# Mutating a nanobody against a SnoaL-like domain

The starting design was a nanobody that sat against a SnoaL-like domain-containing protein from Bacteroidota, mainly through CDR3, with CDR1 and CDR2 alongside. All structures and binding changes here were computed from modelled interfaces, not measured.

Target: MENLKTFFQELYYNFNTRKIDLVIARMTDDVKWANGMEGGYVFRHKGVKEYWTRQFTMIRSNVTPLEIEQEKDLVKIKVHQVVHDLNETLLSDEIVYHYFRMRGDRIAGFDIGKAP

Starting nanobody: QVQLVESGGGSVQAGGSLRLSCAASGTFDLIRIMGWFRQAPGKEREGVAALRLKSGSTYYADSVKGRFTVSLDNAKNTVYLQMNSLKPEDTALYYCAAHFFAYGGGLDPSRYRYWGQGTQVTVSA

Predicted structure:
Amino acid sequence: MENLKTFFQELYYNFNTRKIDLVIARMTDDVKWANGMEGGYVFRHKGVKEYWTRQFTMIRSNVTPLEIEQEKDLVKIKVHQVVHDLNETLLSDEIVYHYFRMRGDRIAGFDIGKAP
Amino acid sequence: QVQLVESGGGSVQAGGSLRLSCAASGTFDLIRIMGWFRQAPGKEREGVAALRLKSGSTYYADSVKGRFTVSLDNAKNTVYLQMNSLKPEDTALYYCAAHFFAYGGGLDPSRYRYWGQGTQVTVSA
């Protein structure tokens, strides 16, 4: 059984190294994924892949999970998010919270919030 | 980075109109949300209006709905705030703000990284 910490450590490592097909493989077919850049949501594997592909033409994100909590099917992760443009200019450096709704061993939903 | 320059402030009598402009320069292509904020003496900075640059979605404080309109001129990288039916209570220093991420509410000043220096709006009774 894959534990929660290992699952998300691998997920963020794959995102940070732009191995997005590996990240998307951990999602349900009907995933609803918050669009942190533009607001709103993208849907399904194709929607997430298109969103991240376009994002990587503009910025580089490094997202470090700091604290992981779970209640039932909701996983809350405190993250340190650092974002640069393609010329390495710092655009953002902040603490945010990632919220994952699990369905079985896959991610069905993703939302972003500010620290309380 | 991003520089924001407000203009269009001034003094008007109650019932009058003003149009504020916020010209953006620098890495504007990455900006996803712009907003107008105001601060009166002795009060906290509050959100007035905001615009998501890609979707065109707008947000307004209840106190300005129907009187103020936010809009974008993409060719000039400029956001406008049209202020009609001005009241003495609208007197404040008005700030333009911008950010690279558009998650969350558009009227929360803590969501914005870049700020202009402000332009004064004074509405006399």

Numbering runs sequentially along each chain, without an antibody scheme. In CDR3, Phe101, Ala102 and Tyr103 lay along the target's Gly36–Glu38 loop, while Phe100 and Arg113 met target Leu91. The binder's Arg32 formed a salt bridge with target Glu38, and its Leu30 rested on target Met58 and Leu91. Each design was made from, and compared with, the best so far, called the parent sequence.

## Y103N

The binder's Tyr103 lay against target Gly36, Val96 and Ile112 and hydrogen-bonded to Glu94. Y103N was predicted to be a setback. The design could not be placed reliably on the target. Asparagine can hydrogen-bond, but it probably lacked the reach and nonpolar surface of the tyrosine.

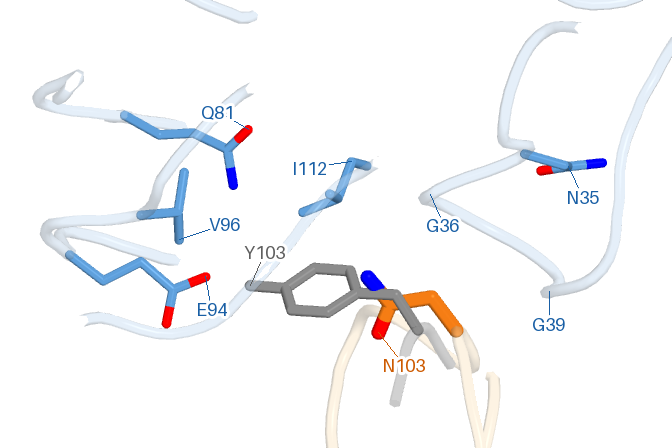
Y103N, with the old side chain in gray, the new one in orange, and target residues including Gly36, Glu94, Val96 and Ile112 in blue. The close-ups each come from a single predicted structure, whose polar contacts are dashed; the text counts only contacts that most of the models share.

## F101N+A102G

The binder's Phe101 touched target Gly36, Met37, Val83 and Ser92, while Ala102 made backbone hydrogen bonds to Gly36 and Met37 and leaned on Glu38. The calculations indicated that F101N+A102G strongly disfavored complex formation. No dependable pose emerged. Losing a hydrophobic side chain or loosening the backbone with glycine could each have been responsible.

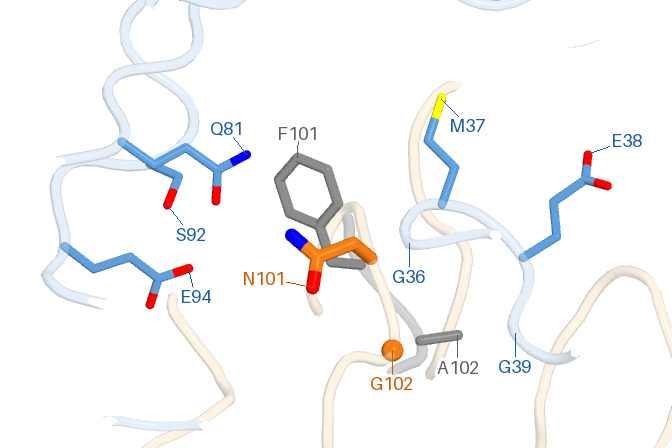
F101N+A102G beside target Gly36, Met37, Glu38 and Ser92.

## H99L+F101M

The binder's His99 only grazed target Glu94, and Phe101 lay between the Gly36–Met37 loop and Val83 and Ser92. With H99L+F101M, the binder was expected to outbind the parent sequence, and this design became the new parent.

Leu99 made no lasting target contact, and Met101 touched Met37 and Val83. Elsewhere, the binder gained hydrogen bonds from Arg32 to the target's Met37 backbone and from Tyr103 to Gln81, plus a salt bridge from Lys54 to Glu38. Its Leu30 lost contact with target Leu91, and Arg113 lost a hydrogen bond to that residue's backbone. A flexible methionine may have let the loop settle differently, but neither mutation was tested alone.

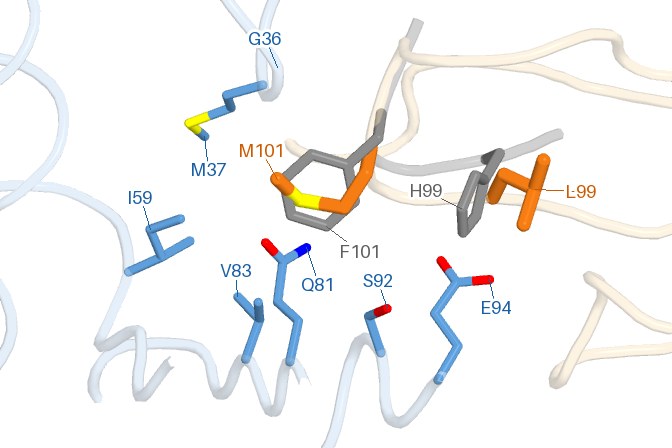
H99L+F101M near target Met37, Val83 and Glu94.

## A102L+Y103F

The binder's Ala102 bonded to the target's Gly36 backbone and touched Glu38, and Tyr103 now hydrogen-bonded to both Gln81 and Glu94. A102L+Y103F was predicted to be a large setback. Its placement was uncertain. Phenylalanine lacks the hydroxyl for those side-chain bonds, and leucine may have crowded the target loop, so either could have contributed.

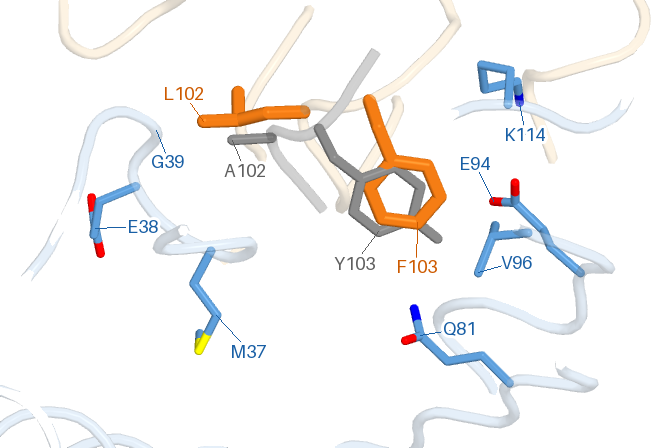
A102L+Y103F with target Met37, Glu38, Gln81 and Glu94.

## F100D+Y114G

The binder's Phe100 rested on target Leu91, and Tyr114 hydrogen-bonded to the backbone of Leu90. In the calculations, F100D+Y114G weighed heavily against complex formation. There was no trustworthy pose to inspect. Removing both aromatic rings and bringing a carboxylate up to a leucine plausibly spoiled this hydrophobic patch.

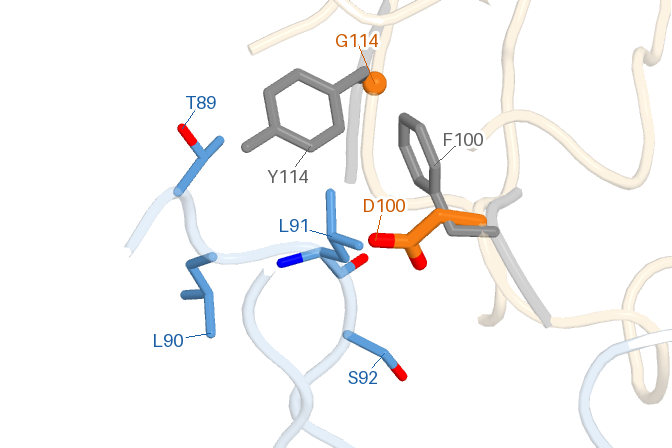
F100D+Y114G laid onto the parent's pose, beside target Leu90 and Leu91.

## R113D

The binder's Arg113 lay against target Leu90. Carrying R113D, the binder was expected to fall far short of the parent sequence. The model found no convincing arrangement for it. Aspartate offers little of arginine's aliphatic stem to a leucine, and its charge may have been unwelcome near target Asp93.

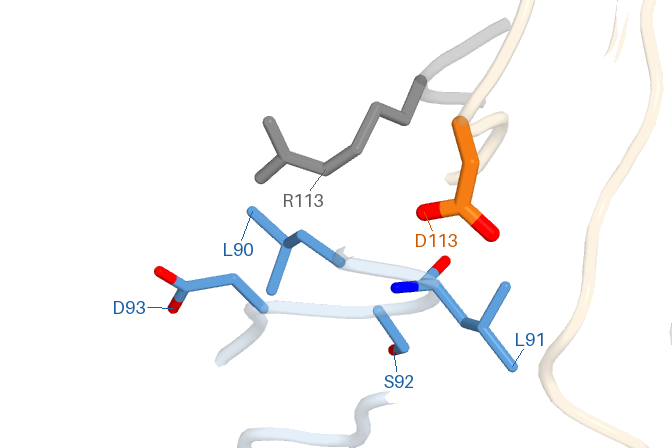
R113D laid onto the parent's pose, with target Leu90, Ser92 and Asp93.

## K54V+Y103I

The binder's Lys54 paired with target Glu38 but also sat near the like charge of target Arg54. Tyr103 held its nonpolar contacts and its bonds to target Gln81 and Glu94. K54V+Y103I was likely a major setback for predicted binding. The pose was unresolved. Any relief of repulsion was presumably outweighed by losing the salt bridge, the tyrosine or both.

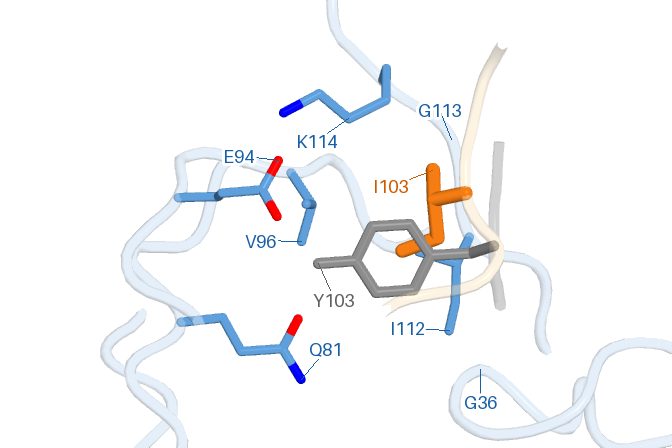
Y103I among target Gln81, Glu94, Val96 and Ile112.

## D108Y+Y114D

The binder's Asp108 formed a salt bridge with target Lys114, while the binder's Tyr114 bonded to the target's Leu90 backbone. The calculations indicated that D108Y+Y114D sharply disfavored the complex. It could not be docked with any certainty. The pair removed both a complementary charge and a backbone-binding tyrosine, and their costs could not be separated.

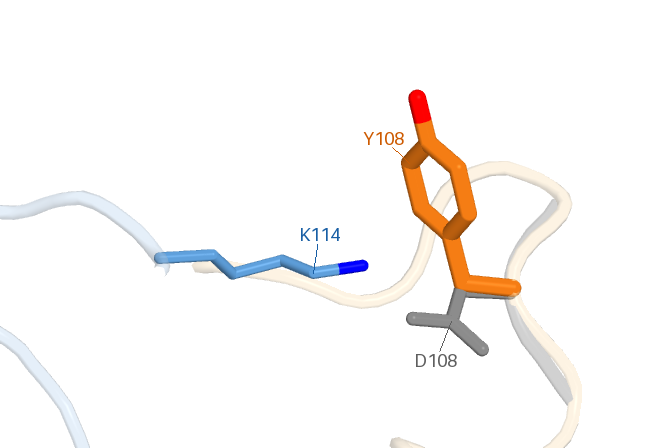
D108Y laid onto the parent's pose, next to target Lys114.

## G105D

The binder's Gly105 had no persistent contact with the target. With G105D included, the binder was predicted to bind better than the parent sequence, and the mutation was carried forward.

Asp105 just brushed target Lys114, while the binder's Met101 lost contact with target Val83. Attraction to the lysine, or a less floppy CDR3, might have helped, but no salt bridge appeared and the contacts explained little.

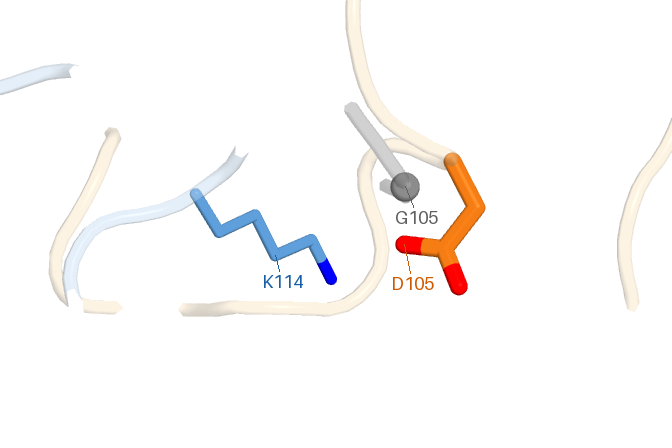
G105D near target Lys114.

## Y103V

The binder's Tyr103 touched target Gly36, Glu94, Val96 and Ile112, hydrogen-bonded to Gln81 and Glu94, and now also made a backbone bond to Gly36. Y103V was predicted to be a severe setback. Val103 still touched Gly36 and Ile112 but made none of the hydrogen bonds and missed Val96. Hydrophobicity alone apparently could not replace a long ring with a polar tip.

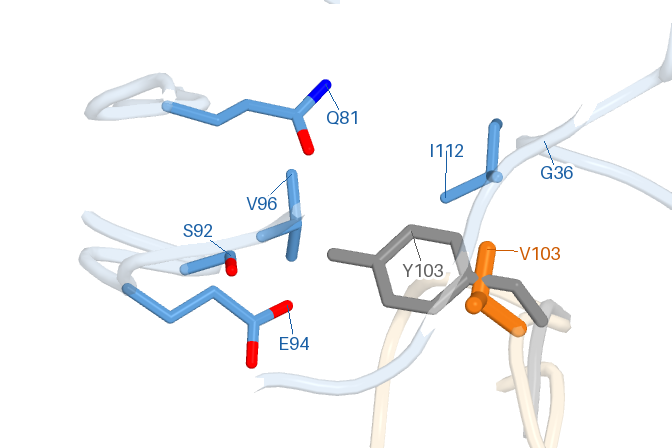
Y103V with target Gly36, Gln81, Glu94, Val96 and Ile112.

## I33V+R113L

The binder's Ile33 had no stable target contact, and Arg113 leaned on target Leu90. The calculations indicated that I33V+R113L favored complex formation, so it became the parent sequence.

Val33 also stayed out of the interface, while Leu113 touched target Leu90 and Ser92. Together with R113D, this suggested that position 113 benefited from nonpolar surface and did not need a positive charge. An indirect contribution from I33V remained possible.

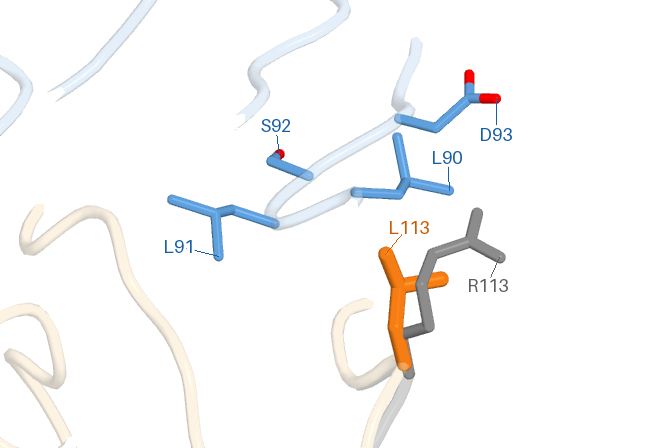
R113L beside target Leu90, Leu91 and Ser92.

## F100M

The binder's Phe100 sat against target Leu91. With F100M, the binder was expected to underperform the parent sequence by a wide margin. Met100 kept that contact, and the binder's Leu30 and Leu113 also reached Leu91, although Tyr114 no longer rested on target Leu90. These changes hardly explained so large a drop. A rigid ring may have supported CDR3 in a way that methionine could not.

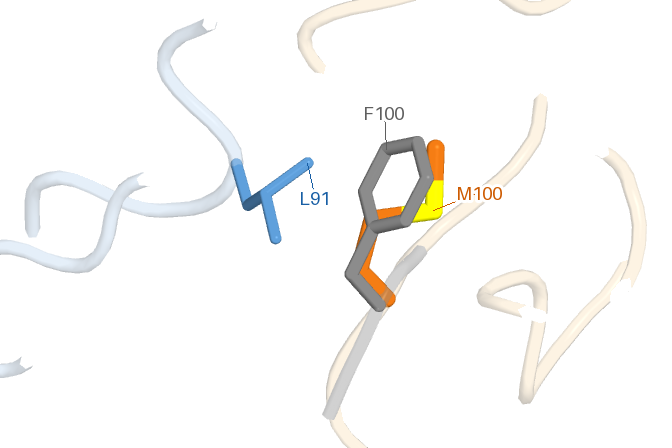
F100M against target Leu91.

## R32K+Y103A

The binder's Arg32 touched target Met37 and formed a salt bridge with Glu38, close to target Arg54. Tyr103 still reached from target Gly36 to Gln81 and Glu94. R32K+Y103A was likely a setback for predicted binding.

Lys32 preserved the contacts and salt bridge. Ala103 kept the backbone bond and touched Gly36 and Ile112, but lost Gln81, Glu94 and Val96. The binder's Met101 picked up target Gly36 and Val83, and Leu30 left Met58. The missing tyrosine was the likelier cause, though the contacts did not clearly explain why this design suffered less than Y103V.

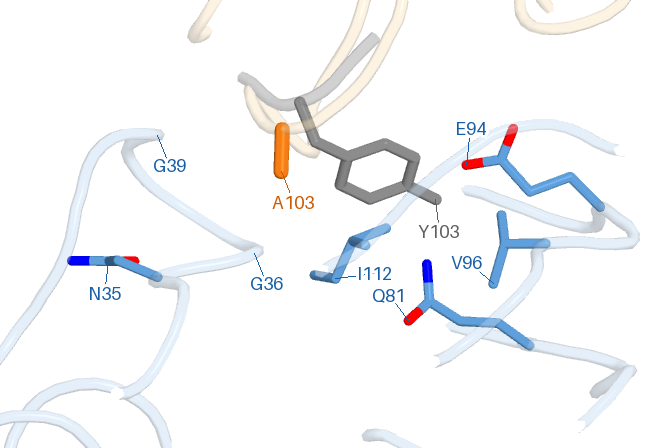
Y103A with target Gly36, Gln81, Glu94 and Ile112.

## M101G

The binder's Met101 lay against target Met37. By our calculations, M101G disfavored complex formation. Gly101 only skimmed Gly36 and Met37. The backbone bonds from binder Ala102 to target Met37 and from Tyr103 to Gly36 disappeared, as did the packing of Tyr114 against Leu90. The methionine may therefore have helped hold its neighbors in register with the target loop.

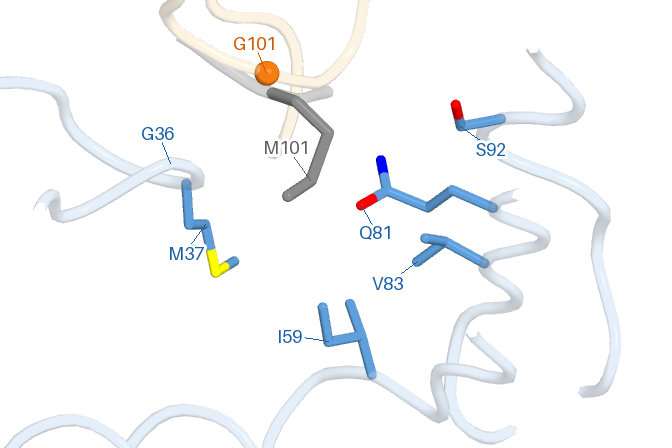
M101G near target Gly36, Met37 and Val83.

## L30Y

The binder's Leu30 touched Met58 in a target helix. With L30Y, the binder was predicted to bind less well than the parent sequence. Tyr30 met target Asp85 and Leu91 instead. The binder's Met101 regained target Val83, but Tyr114 lost its packing against Leu90. The larger, more polar side chain seemed to have traded a good hydrophobic contact for a poorer fit.

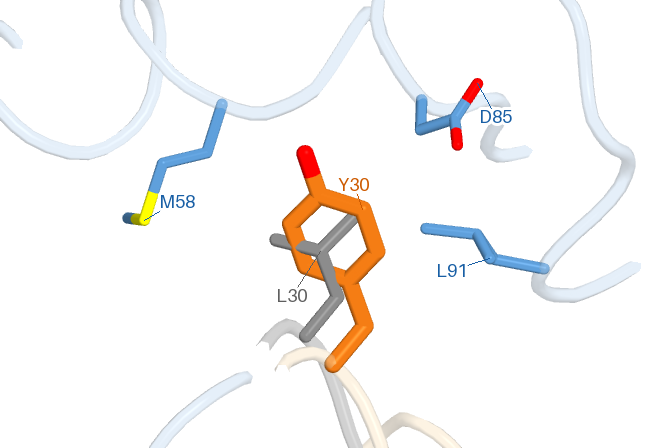
L30Y among target Met58, Asp85 and Leu91.

## R111N

The binder's Arg111, which had begun against target Lys114, now formed a salt bridge with target Glu94. R111N was predicted to be a large setback. Asn111 and Tyr103 both touched Lys114, and the salt bridge was gone. So were the backbone bonds from binder Ala102 to target Met37 and from Tyr103 to Gly36, and Leu113's contact with Ser92. The charge pair probably anchored much of CDR3.

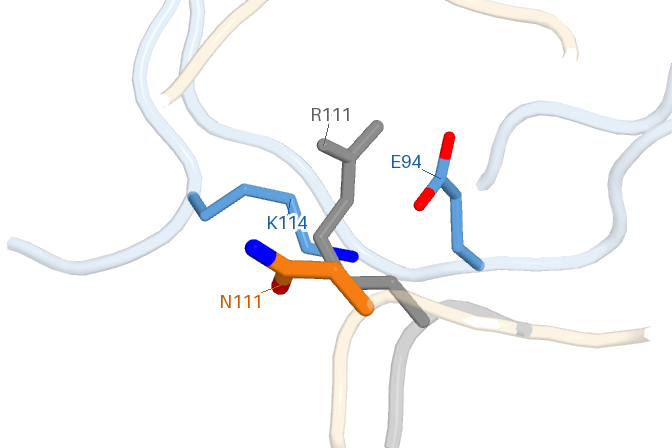
R111N with target Glu94 and Lys114.

## M101L+A102L

The binder's Met101 touched target Met37, while Ala102 bonded to the Gly36 and Met37 backbone and rested on Glu38. The calculations indicated that M101L+A102L strongly disfavored complex formation.

Leu101 made only glancing contacts. Leu102 spread across target Met37, Glu38 and Gly39 but kept only the Gly36 backbone bond, and binder Tyr103 lost its own bond to Gly36. The binder's Arg32 gained a bond to the Met37 backbone but stopped packing against Glu38. Crowding at position 102 would fit this design and A102L+Y103F, although A102L was never tested alone.

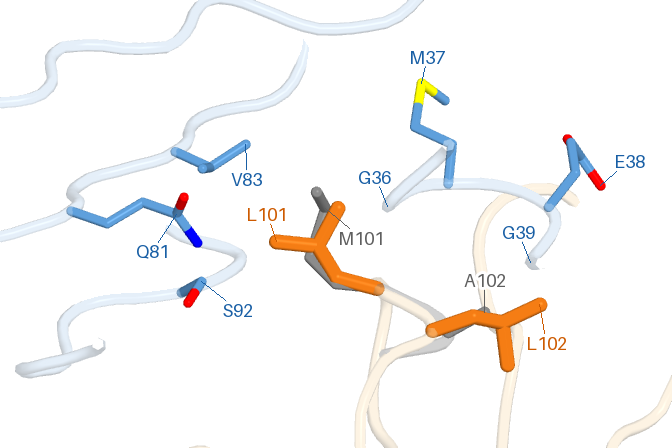
M101L+A102L along target Gly36, Met37, Glu38 and Gly39.

## The best design

The best design combined I33V+H99L+F101M+G105D+R113L. It was predicted to bind far better than the starting design, with a confidently modelled interface.

Final nanobody: QVQLVESGGGSVQAGGSLRLSCAASGTFDLIRVMGWFRQAPGKEREGVAALRLKSGSTYYADSVKGRFTVSLDNAKNTVYLQMNSLKPEDTALYYCAALFMAYGDGLDPSRYLYWGQGTQVTVSA

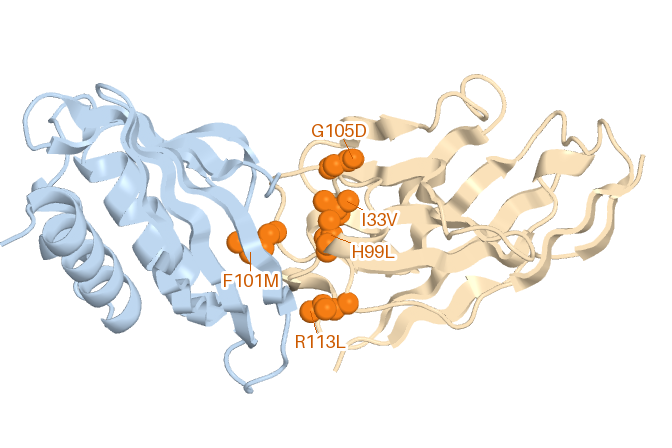
The whole final complex, with the target in pale blue, the binder in pale orange and side chains that differ from the start as orange spheres.

## What this target wants

The predictions favored a CDR3 backbone hydrogen-bonded to target Gly36 and Met37, with methionine at binder position 101 and alanine at 102. They favored tyrosine at 103, covering target Val96 and Ile112 while bonding to Gln81 and Glu94, and arginine at 111 to pair with Glu94.

Around target Leu90 and Leu91, they favored the binder's aromatic Phe100, nonpolar Leu113 and Tyr114, though Tyr114 was only changed in pairs. At the edges, the best design had Leu30 against target Met58, a positive residue at 32 facing target Glu38, and Asp105, which was placed near target Lys114.

The predictions argued against replacing the binder's Tyr103, Phe100 or Arg111, putting glycine at 101 or a bulky ring at 30, and bringing acidic side chains to the target's leucine patch. More tentatively, they also disfavored enlarging Ala102.